# Shaping an antibody Fv against a bacterial carrier domain

A glutamate in an acidic loop marked the binding site on this target, a carrier domain-containing protein from Pseudomonadota. The binder was an antibody Fv, with residues numbered sequentially along each chain. Every structure here, and every gain, loss or neutral result, was estimated by computation rather than measured.

Target: MSRPTFMTREWLNERVQSLVEEGELDPEESLVLYGLDSLSIMRFTAELKAQGVDVGFDELARRPTLSAWWALLSGSQAA

Starting design: VH: QVQLVQSGAEVKKPGASVKVSCKAFGYTSTRYSIHWVRQAPGQGLEWVGWIRLNSGRTNYAQKFQGRVTMTRDTSISTAYMELSRLRSDDTAVYYCARRIRKKKSHYIWGQGTMVTVSS VL: DIQMTQSPSSVSASVGDRVTIACRASESSPNGDNWYQQRPGKAPQLLIYAAGKRASGVPSRFSGSGSGTDFTLTINSLQPEDFATYYCQQQDFSTYTFGGGTKLEIK

Predicted structure:
């Protein structure tokens, strides 16, 4: 397992809230509609890499939703 | 109720700079972006860029890169857009706007600031 | 930056008509597109976001559809207050781009 135990679905929710504009999150809506930008994605990928989670910019940017990001984090762990 | 109020009309000569302000009323959060959009007389809308109030991060349309600077002062809930080396085709109404997202999205727009560049 | 091609540039229609406006992006975006209405002398107002979601307060006669690079706005049963200019918009992670606009004139 490469994903730290603290990186739960709830942790991801809170982390994403800090990357976007205030407002309710729909897990299936594009985070770009909430103000997500490329710099935030690059910083988040660096944070993940520092914790041993190898999920890249392109993977996050392709489907920038809370649900898709959780699937990537869970799949990275499962793989 | 959120409201955006912009500074008044400006008349400038080519080569000068202009700085337009956008003050927000009716809330205290800084976790949002202010977008700047312009419209030349009789023409369509053109996105200039955005600034995130809490961080000061910016993104500009490629066309304006190197000529536009967006800043903010969170203590007075105000965003600024400065455009330098003005030319006649910069004549436009400049709007600031913010997205409000509660259940369904909408935008709050400033009243617009006319900037006229003429020799 | 994404380029947007919007058509037609203008359309004349009667009250009660169905009008469809098209927009094509130079690149696909995962965000869908947005549609704005601008009445003469007023700031634009958001109508549709994420390709098909109606913004707050928007009547159900406005609908959006499309995916990838091709998007449409449809106005069913055109009303006199719908006389305006309509703009599509795409966004990527850094920038936003408006289409050229469609002026809707009511006969």

That glutamate, target E22, met VH S29, R31 and R98. VL covered a helical stretch around target V32, while VH R57 paired with target D37. Each variant was made from the incumbent, the best design so far, and compared with it.

## 1. VH R31T

VH R31, in CDR-H1, hydrogen-bonded to the backbone of target Q17, V20 and E22 and rested against E22. Threonine was predicted to be damaging and was dropped. The variant had no reliable modelled pose, so its contacts could not explain the loss.

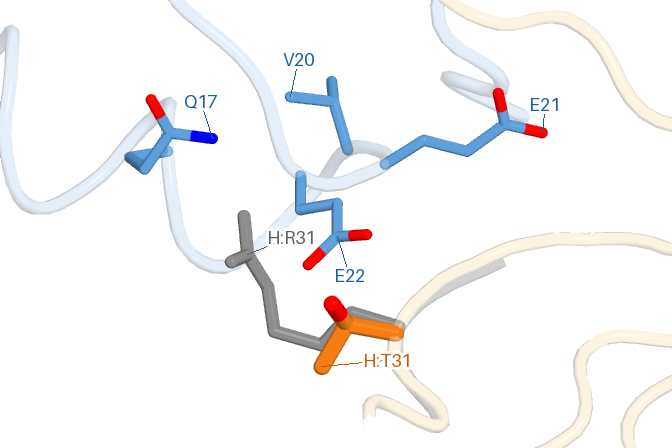
VH R31T near target Q17, V20, E21 and E22, with the old side chain gray, the new one orange and target residues blue. The close-ups each come from a single predicted structure, whose polar contacts are dashed; a bond that most other predictions lack is treated as absent in the text.

## 2. VH R31I / VL F93Y

Isoleucine replaced the same arginine, and a hydroxyl was added to VL F93, whose ring lay against target V32, D37, I41, A61 and P64. The pair was predicted to be severely damaging. The complex could not be placed with confidence. A hydroxyl may suit that largely nonpolar patch poorly, but neither mutation was tested alone.

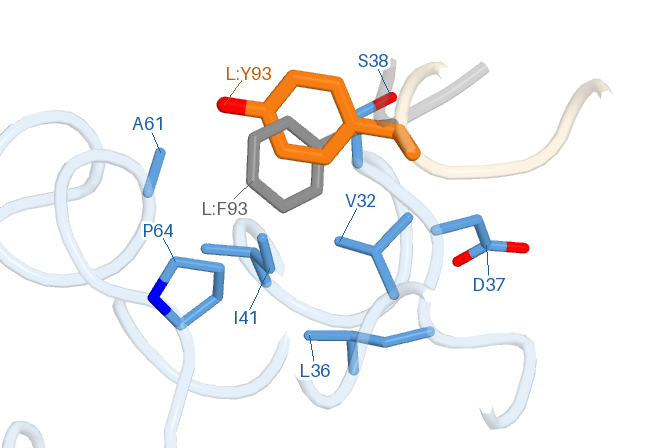
VL F93Y among target V32, D37, I41, A61 and P64.

## 3. VH Y32F

VH Y32 only grazed target E21. Removing its hydroxyl was predicted to be tolerated, and the incumbent stayed. Phenylalanine made the same faint contact, suggesting that the hydroxyl contributed little.

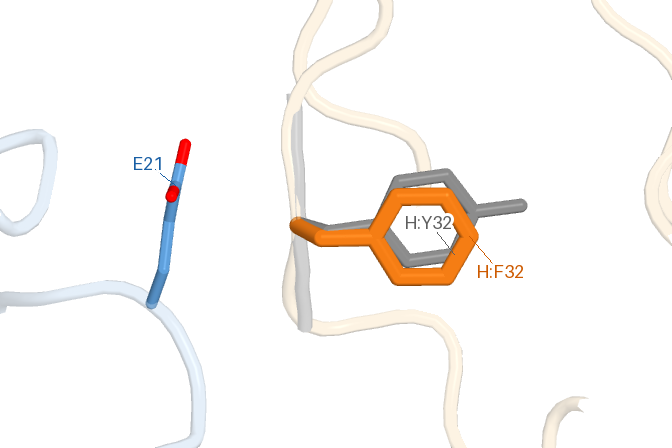
VH Y32F beside target E21.

## 4. VH W50H

VH W50, in CDR-H2, brushed target D37. The prediction for histidine was neutral, and it was not adopted. The smaller ring made no lasting contact, but there had probably been little to lose.

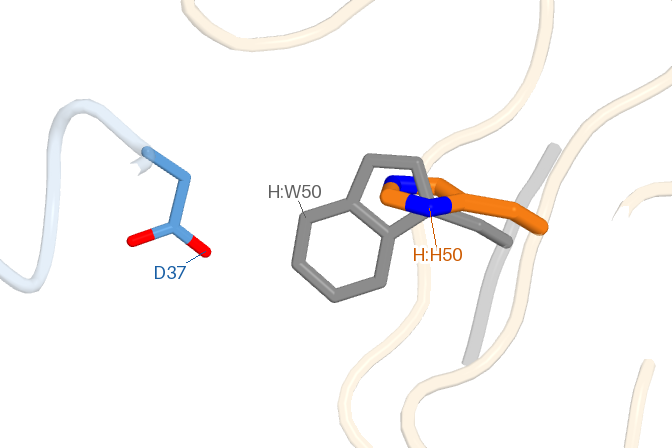
VH W50H beside target D37.

## 5. VH R57N

VH R57 formed a salt bridge with target D37 and leaned on L39. Asparagine was predicted to be tolerated, without displacing the incumbent. It lost the bridge and scarcely reached L39, and VH R31 released the backbone of target V20. New contacts may have compensated: VH Y27 bonded to target E22, and VH R52 settled against target V20 and E21.

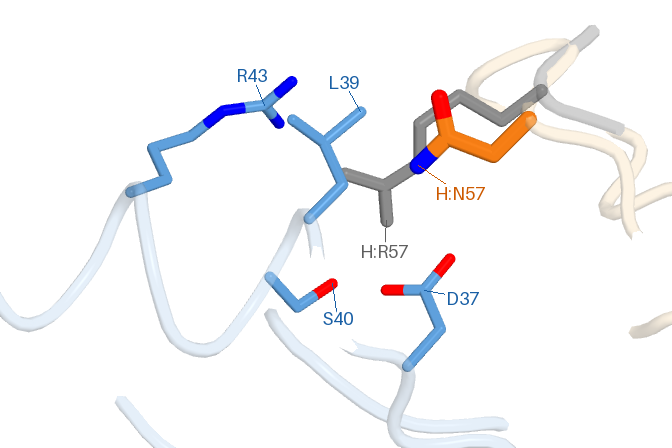
VH R57N with target D37, L39, S40 and R43.

## 6. VH R52N / VL P30R

VH R52 hydrogen-bonded to the backbone of target G35, and VL P30 sat against target P64. Changing both was predicted to be highly damaging. No dependable pose emerged. Either the shorter reach of asparagine or the loss of proline's rigidity could have been responsible.

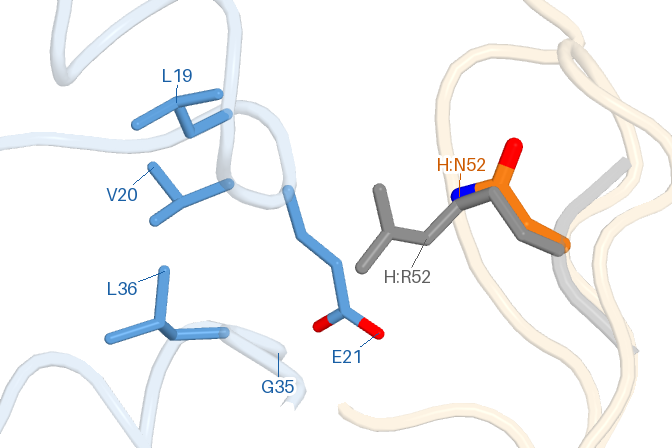
VH R52N, laid onto the earlier design's pose, near target V20, E21, G35 and L36.

## 7. VH S105F

VH S105, in CDR-H3, had no stable contact with the target. Phenylalanine was predicted to be strongly advantageous, and this variant became the incumbent.

The new ring packed against target L33 and Y34. Nearby, VH R99 gained a salt bridge to target E21, while VH R101 moved off target G23. The likely source of the gain was burial of nonpolar surface: a phenyl ring can shield leucine and tyrosine from water, whereas serine is too small and polar to do so.

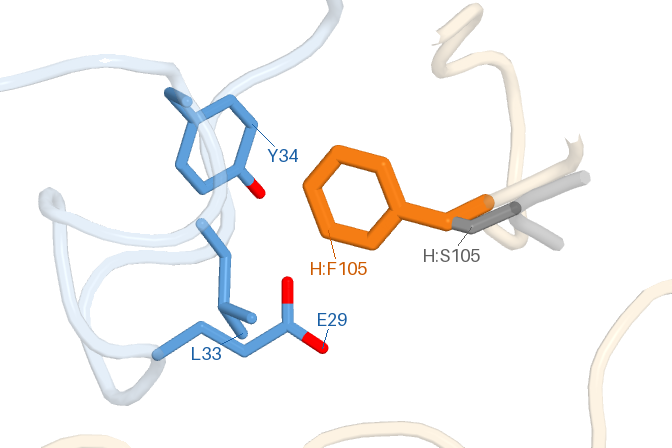
VH S105F with target E29, L33 and Y34.

## 8. VH S33T

VH S33 hydrogen-bonded to target E21 through both backbone and side chain. Threonine was predicted to be tolerated and was not carried forward. The side-chain bond survived, probably because the hydroxyl did, but the backbone bond went. VH R52 gained a salt bridge to target D37 as VH R57 lost a bond to target S40.

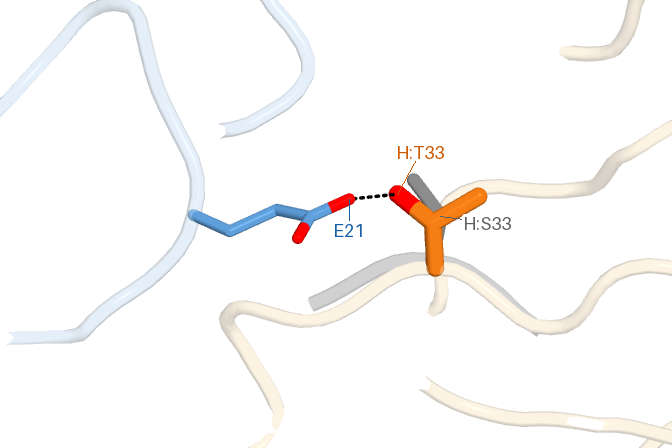
VH S33T beside target E21.

## 9. VH R31S / VL Q91E

VH R31 held the target backbone at Q17, V20 and E22, while VL Q91 touched target V32 and bonded to its backbone. Together, the mutations were predicted to be damaging.

VH S31 kept only the main-chain bond to target E22. VL E91 still touched target V32 but lost the hydrogen bond, and VH R99 lost its bridge to target E21. Unlike glutamine, charged glutamate cannot donate a hydrogen bond to a carbonyl, although this pair alone could not assign the blame.

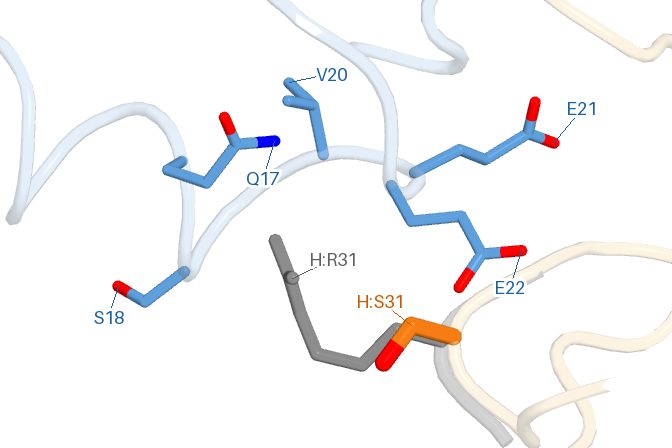
VH R31S near target Q17, S18, V20, E21 and E22.

## 10. VL G32V/S94D

VL G32 made no persistent contact, and VL S94 hydrogen-bonded to target S38. The combination was predicted to be advantageous, and both mutations joined VH F105 in the incumbent.

The new valine nestled against target V32 and L33. VL D94 bonded to both the side chain and backbone of target S38, despite lying near the like charge of target D37. VL Y49 reached target L33 and VL F93 reached target L36, although F93 lost a main-chain bond to target S38 and VL N31 stopped packing against target V32. Fuller nonpolar packing, the aspartate's bonds, or both could explain the gain.

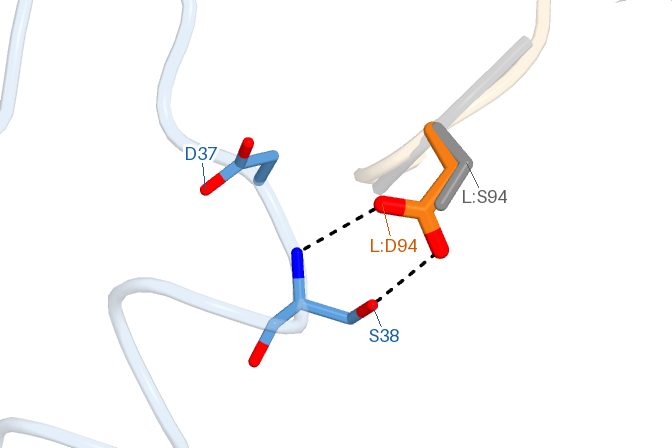
VL S94D with target D37 and S38.

## 11. VH S29N

VH S29 hydrogen-bonded to target E22. Asparagine was predicted to be neutral, so serine stayed. The bond persisted, suggesting that either small polar donor could serve.

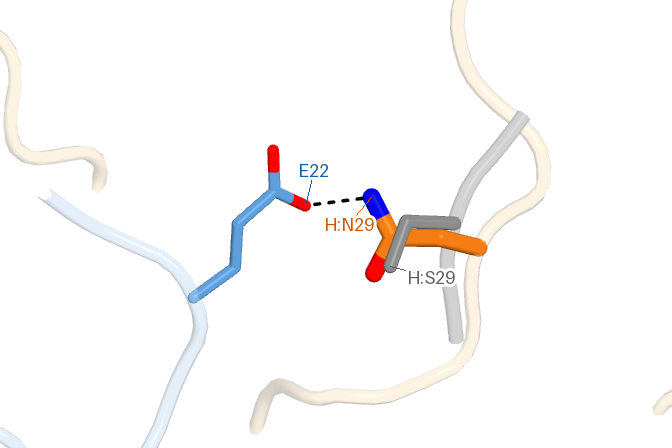
VH S29N beside target E22.

## 12. VH R31S

VH R31, still engaging target Q17, V20 and E22, was now changed to serine alone. This was predicted to be tolerated, though the incumbent kept arginine. Only the main-chain bond to E22 remained, so the long side chain seemed dispensable here.

That pointed toward VL Q91E as the problem in variant 9, with the caveat that the incumbent had since changed. It also suggested that threonine's cost in variant 1 reflected its branched shape or the earlier background, rather than simply the missing arginine.

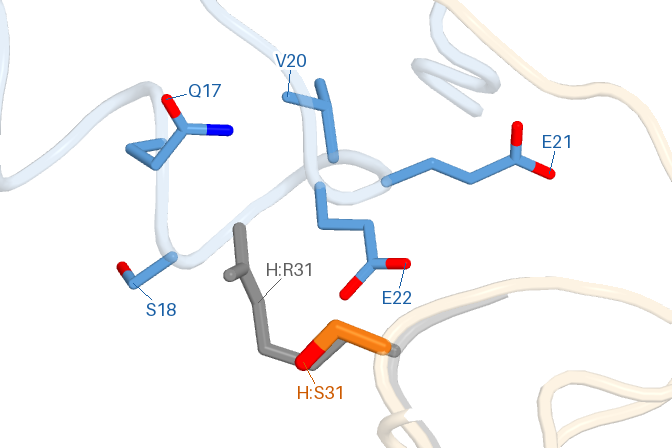
VH R31S with target Q17, S18, V20, E21 and E22.

## 13. VH R101E

VH R101 formed a salt bridge with target E29 and both bonded to and lay against target Y34. Reversing its charge was predicted to be advantageous, giving a new incumbent.

VH E101 rested on target G23, close to the like-charged E22. VH Y32 now packed against target E21 and E22, VH R99 left target L33 to pack against E21, and VH S33 lost its side-chain bond to E21. The glutamate's own contacts did not explain the gain; the closer fit of its neighbours around the acidic loop may have.

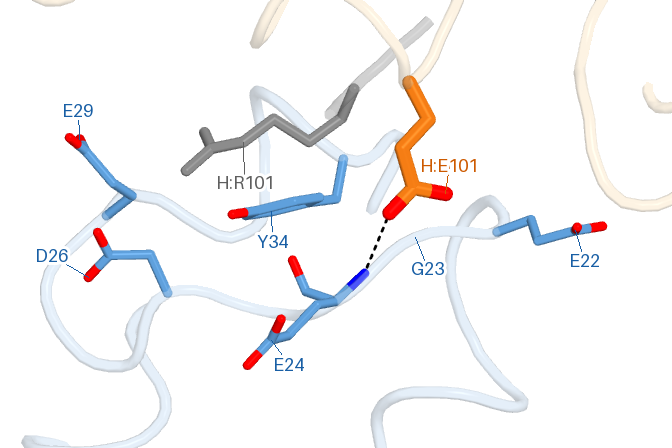
VH R101E among target E22, G23, E29 and Y34.

## 14. VH R31L / VL Q91W

VH R31 now bonded to the backbone of target S18, V20 and E22, and VL Q91 to that of target V32. These two hydrophobic replacements were predicted to be severely damaging.

Leucine retained only the contacts with target E22, and tryptophan touched target V32 without bonding. VH Y32 also came away from the acidic loop, and VH R52 lost its bridge to target D37. As in variant 9, losing the VL Q91 bond was a plausible cause, but it was not isolated.

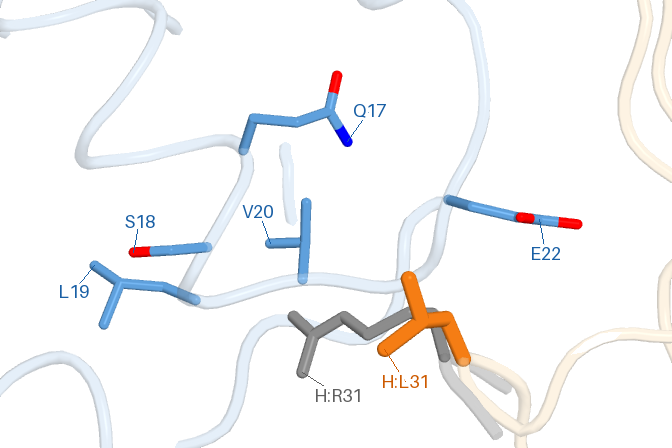
VH R31L near target Q17, S18, V20 and E22.

## 15. VH S33T

In this incumbent, VH S33 held target E21 through its backbone only. Threonine was again predicted to be tolerated and was not kept. It added a side-chain bond to E21, and VH K104 packed against target D26 and E29. Such polar contacts may gain little because they replace bonds to water.

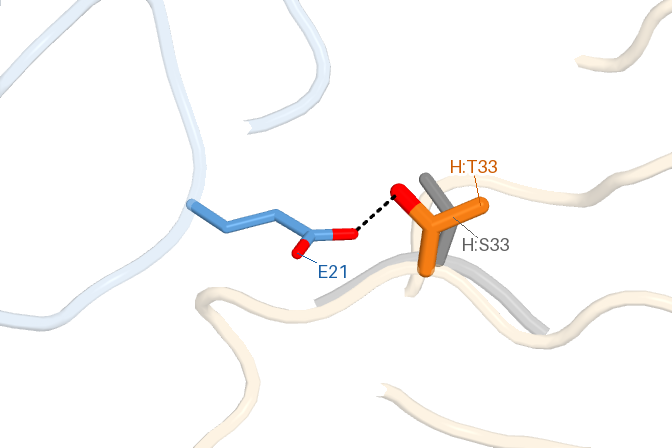
VH S33T next to target E21.

## 16. VH Y27W/R52S

VH Y27 bonded to and lay against target E22, while VH R52 engaged the backbone of target G35 and the charge of D37. The prediction for this pair was strongly damaging.

Neither replacement kept a steady hold on the target. VH R31, Y32 and W50 lost contacts with target S18, E21 and D37 respectively, although VL Y49 gained one with target L33. Loosening both acidic regions at once probably caused the loss, with each mutation's share unknown.

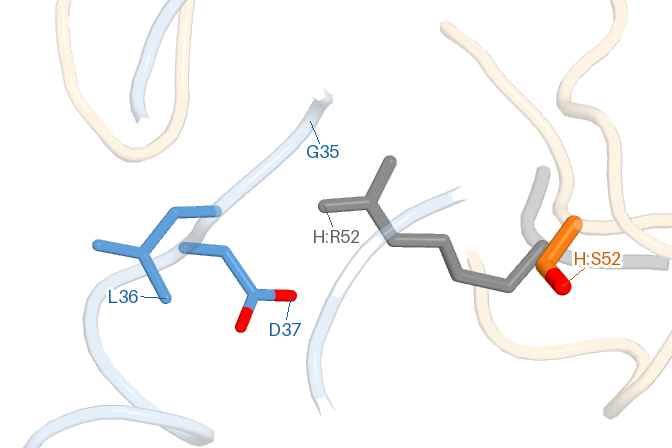
VH R52S with target G35, L36 and D37.

## 17. VL N34M

VL N34 made only glancing contact with target L33. Methionine was predicted to be damaging. It did pack against L33, but VL Q91 lost its grip on target V32 and VL Y49 lost its bond to target E29. The longer side chain probably disturbed neighbours that were worth more than its own contact.

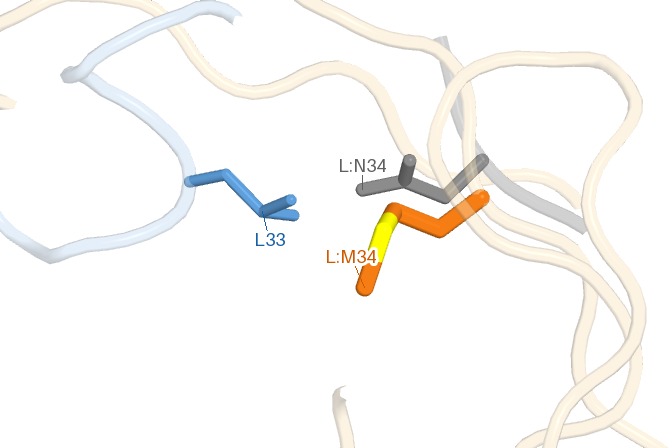
VL N34M beside target L33.

## The final design and what the target favors

The best design was variant 13, carrying VH R101E/S105F and VL G32V/S94D. Relative to the start, this set was predicted to be strongly advantageous, and its interface was modelled with confidence.

Final design: VH: QVQLVQSGAEVKKPGASVKVSCKAFGYTSTRYSIHWVRQAPGQGLEWVGWIRLNSGRTNYAQKFQGRVTMTRDTSISTAYMELSRLRSDDTAVYYCARRIEKKKFHYIWGQGTMVTVSS VL: DIQMTQSPSSVSASVGDRVTIACRASESSPNVDNWYQQRPGKAPQLLIYAAGKRASGVPSRFSGSGSGTDFTLTINSLQPEDFATYYCQQQDFDTYTFGGGTKLEIK

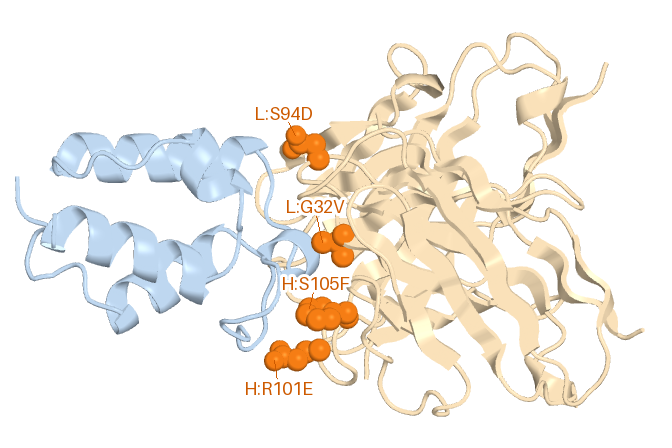
The whole final complex, with the target pale blue, the binder pale orange and side chains that differ from the start as orange spheres.

The predictions favored nonpolar cover for target V32, L33 and Y34. An aromatic ring at VH 105 had the clearest support, while valine at VL 32 helped as a pair with aspartate at VL 94, which bonded to target S38. VL F93 covered the adjoining patch around target I41, A61 and P64.

Around this core, the favored design used hydrogen-bond donors and well-placed charges: VH Y27 and a small polar residue at VH 29 for target E22, serine or threonine at VH 33 with VH R99 for target E21, VH R52 for target G35 and D37, and VL Q91 for the backbone of target V32. VH K104 and VL K53 paired with target E29. Yet the acidic site did not call for positive charge everywhere, since VH R57N and R31S were tolerated and glutamate was preferred at VH 101.

The predictions argued against methionine at VL 34 and, at least in the starting design, a β-branched residue at VH 31. Replacing VH Y27 or R52, or VL P30, Q91 or F93, also looked risky, although that evidence came only from paired mutations.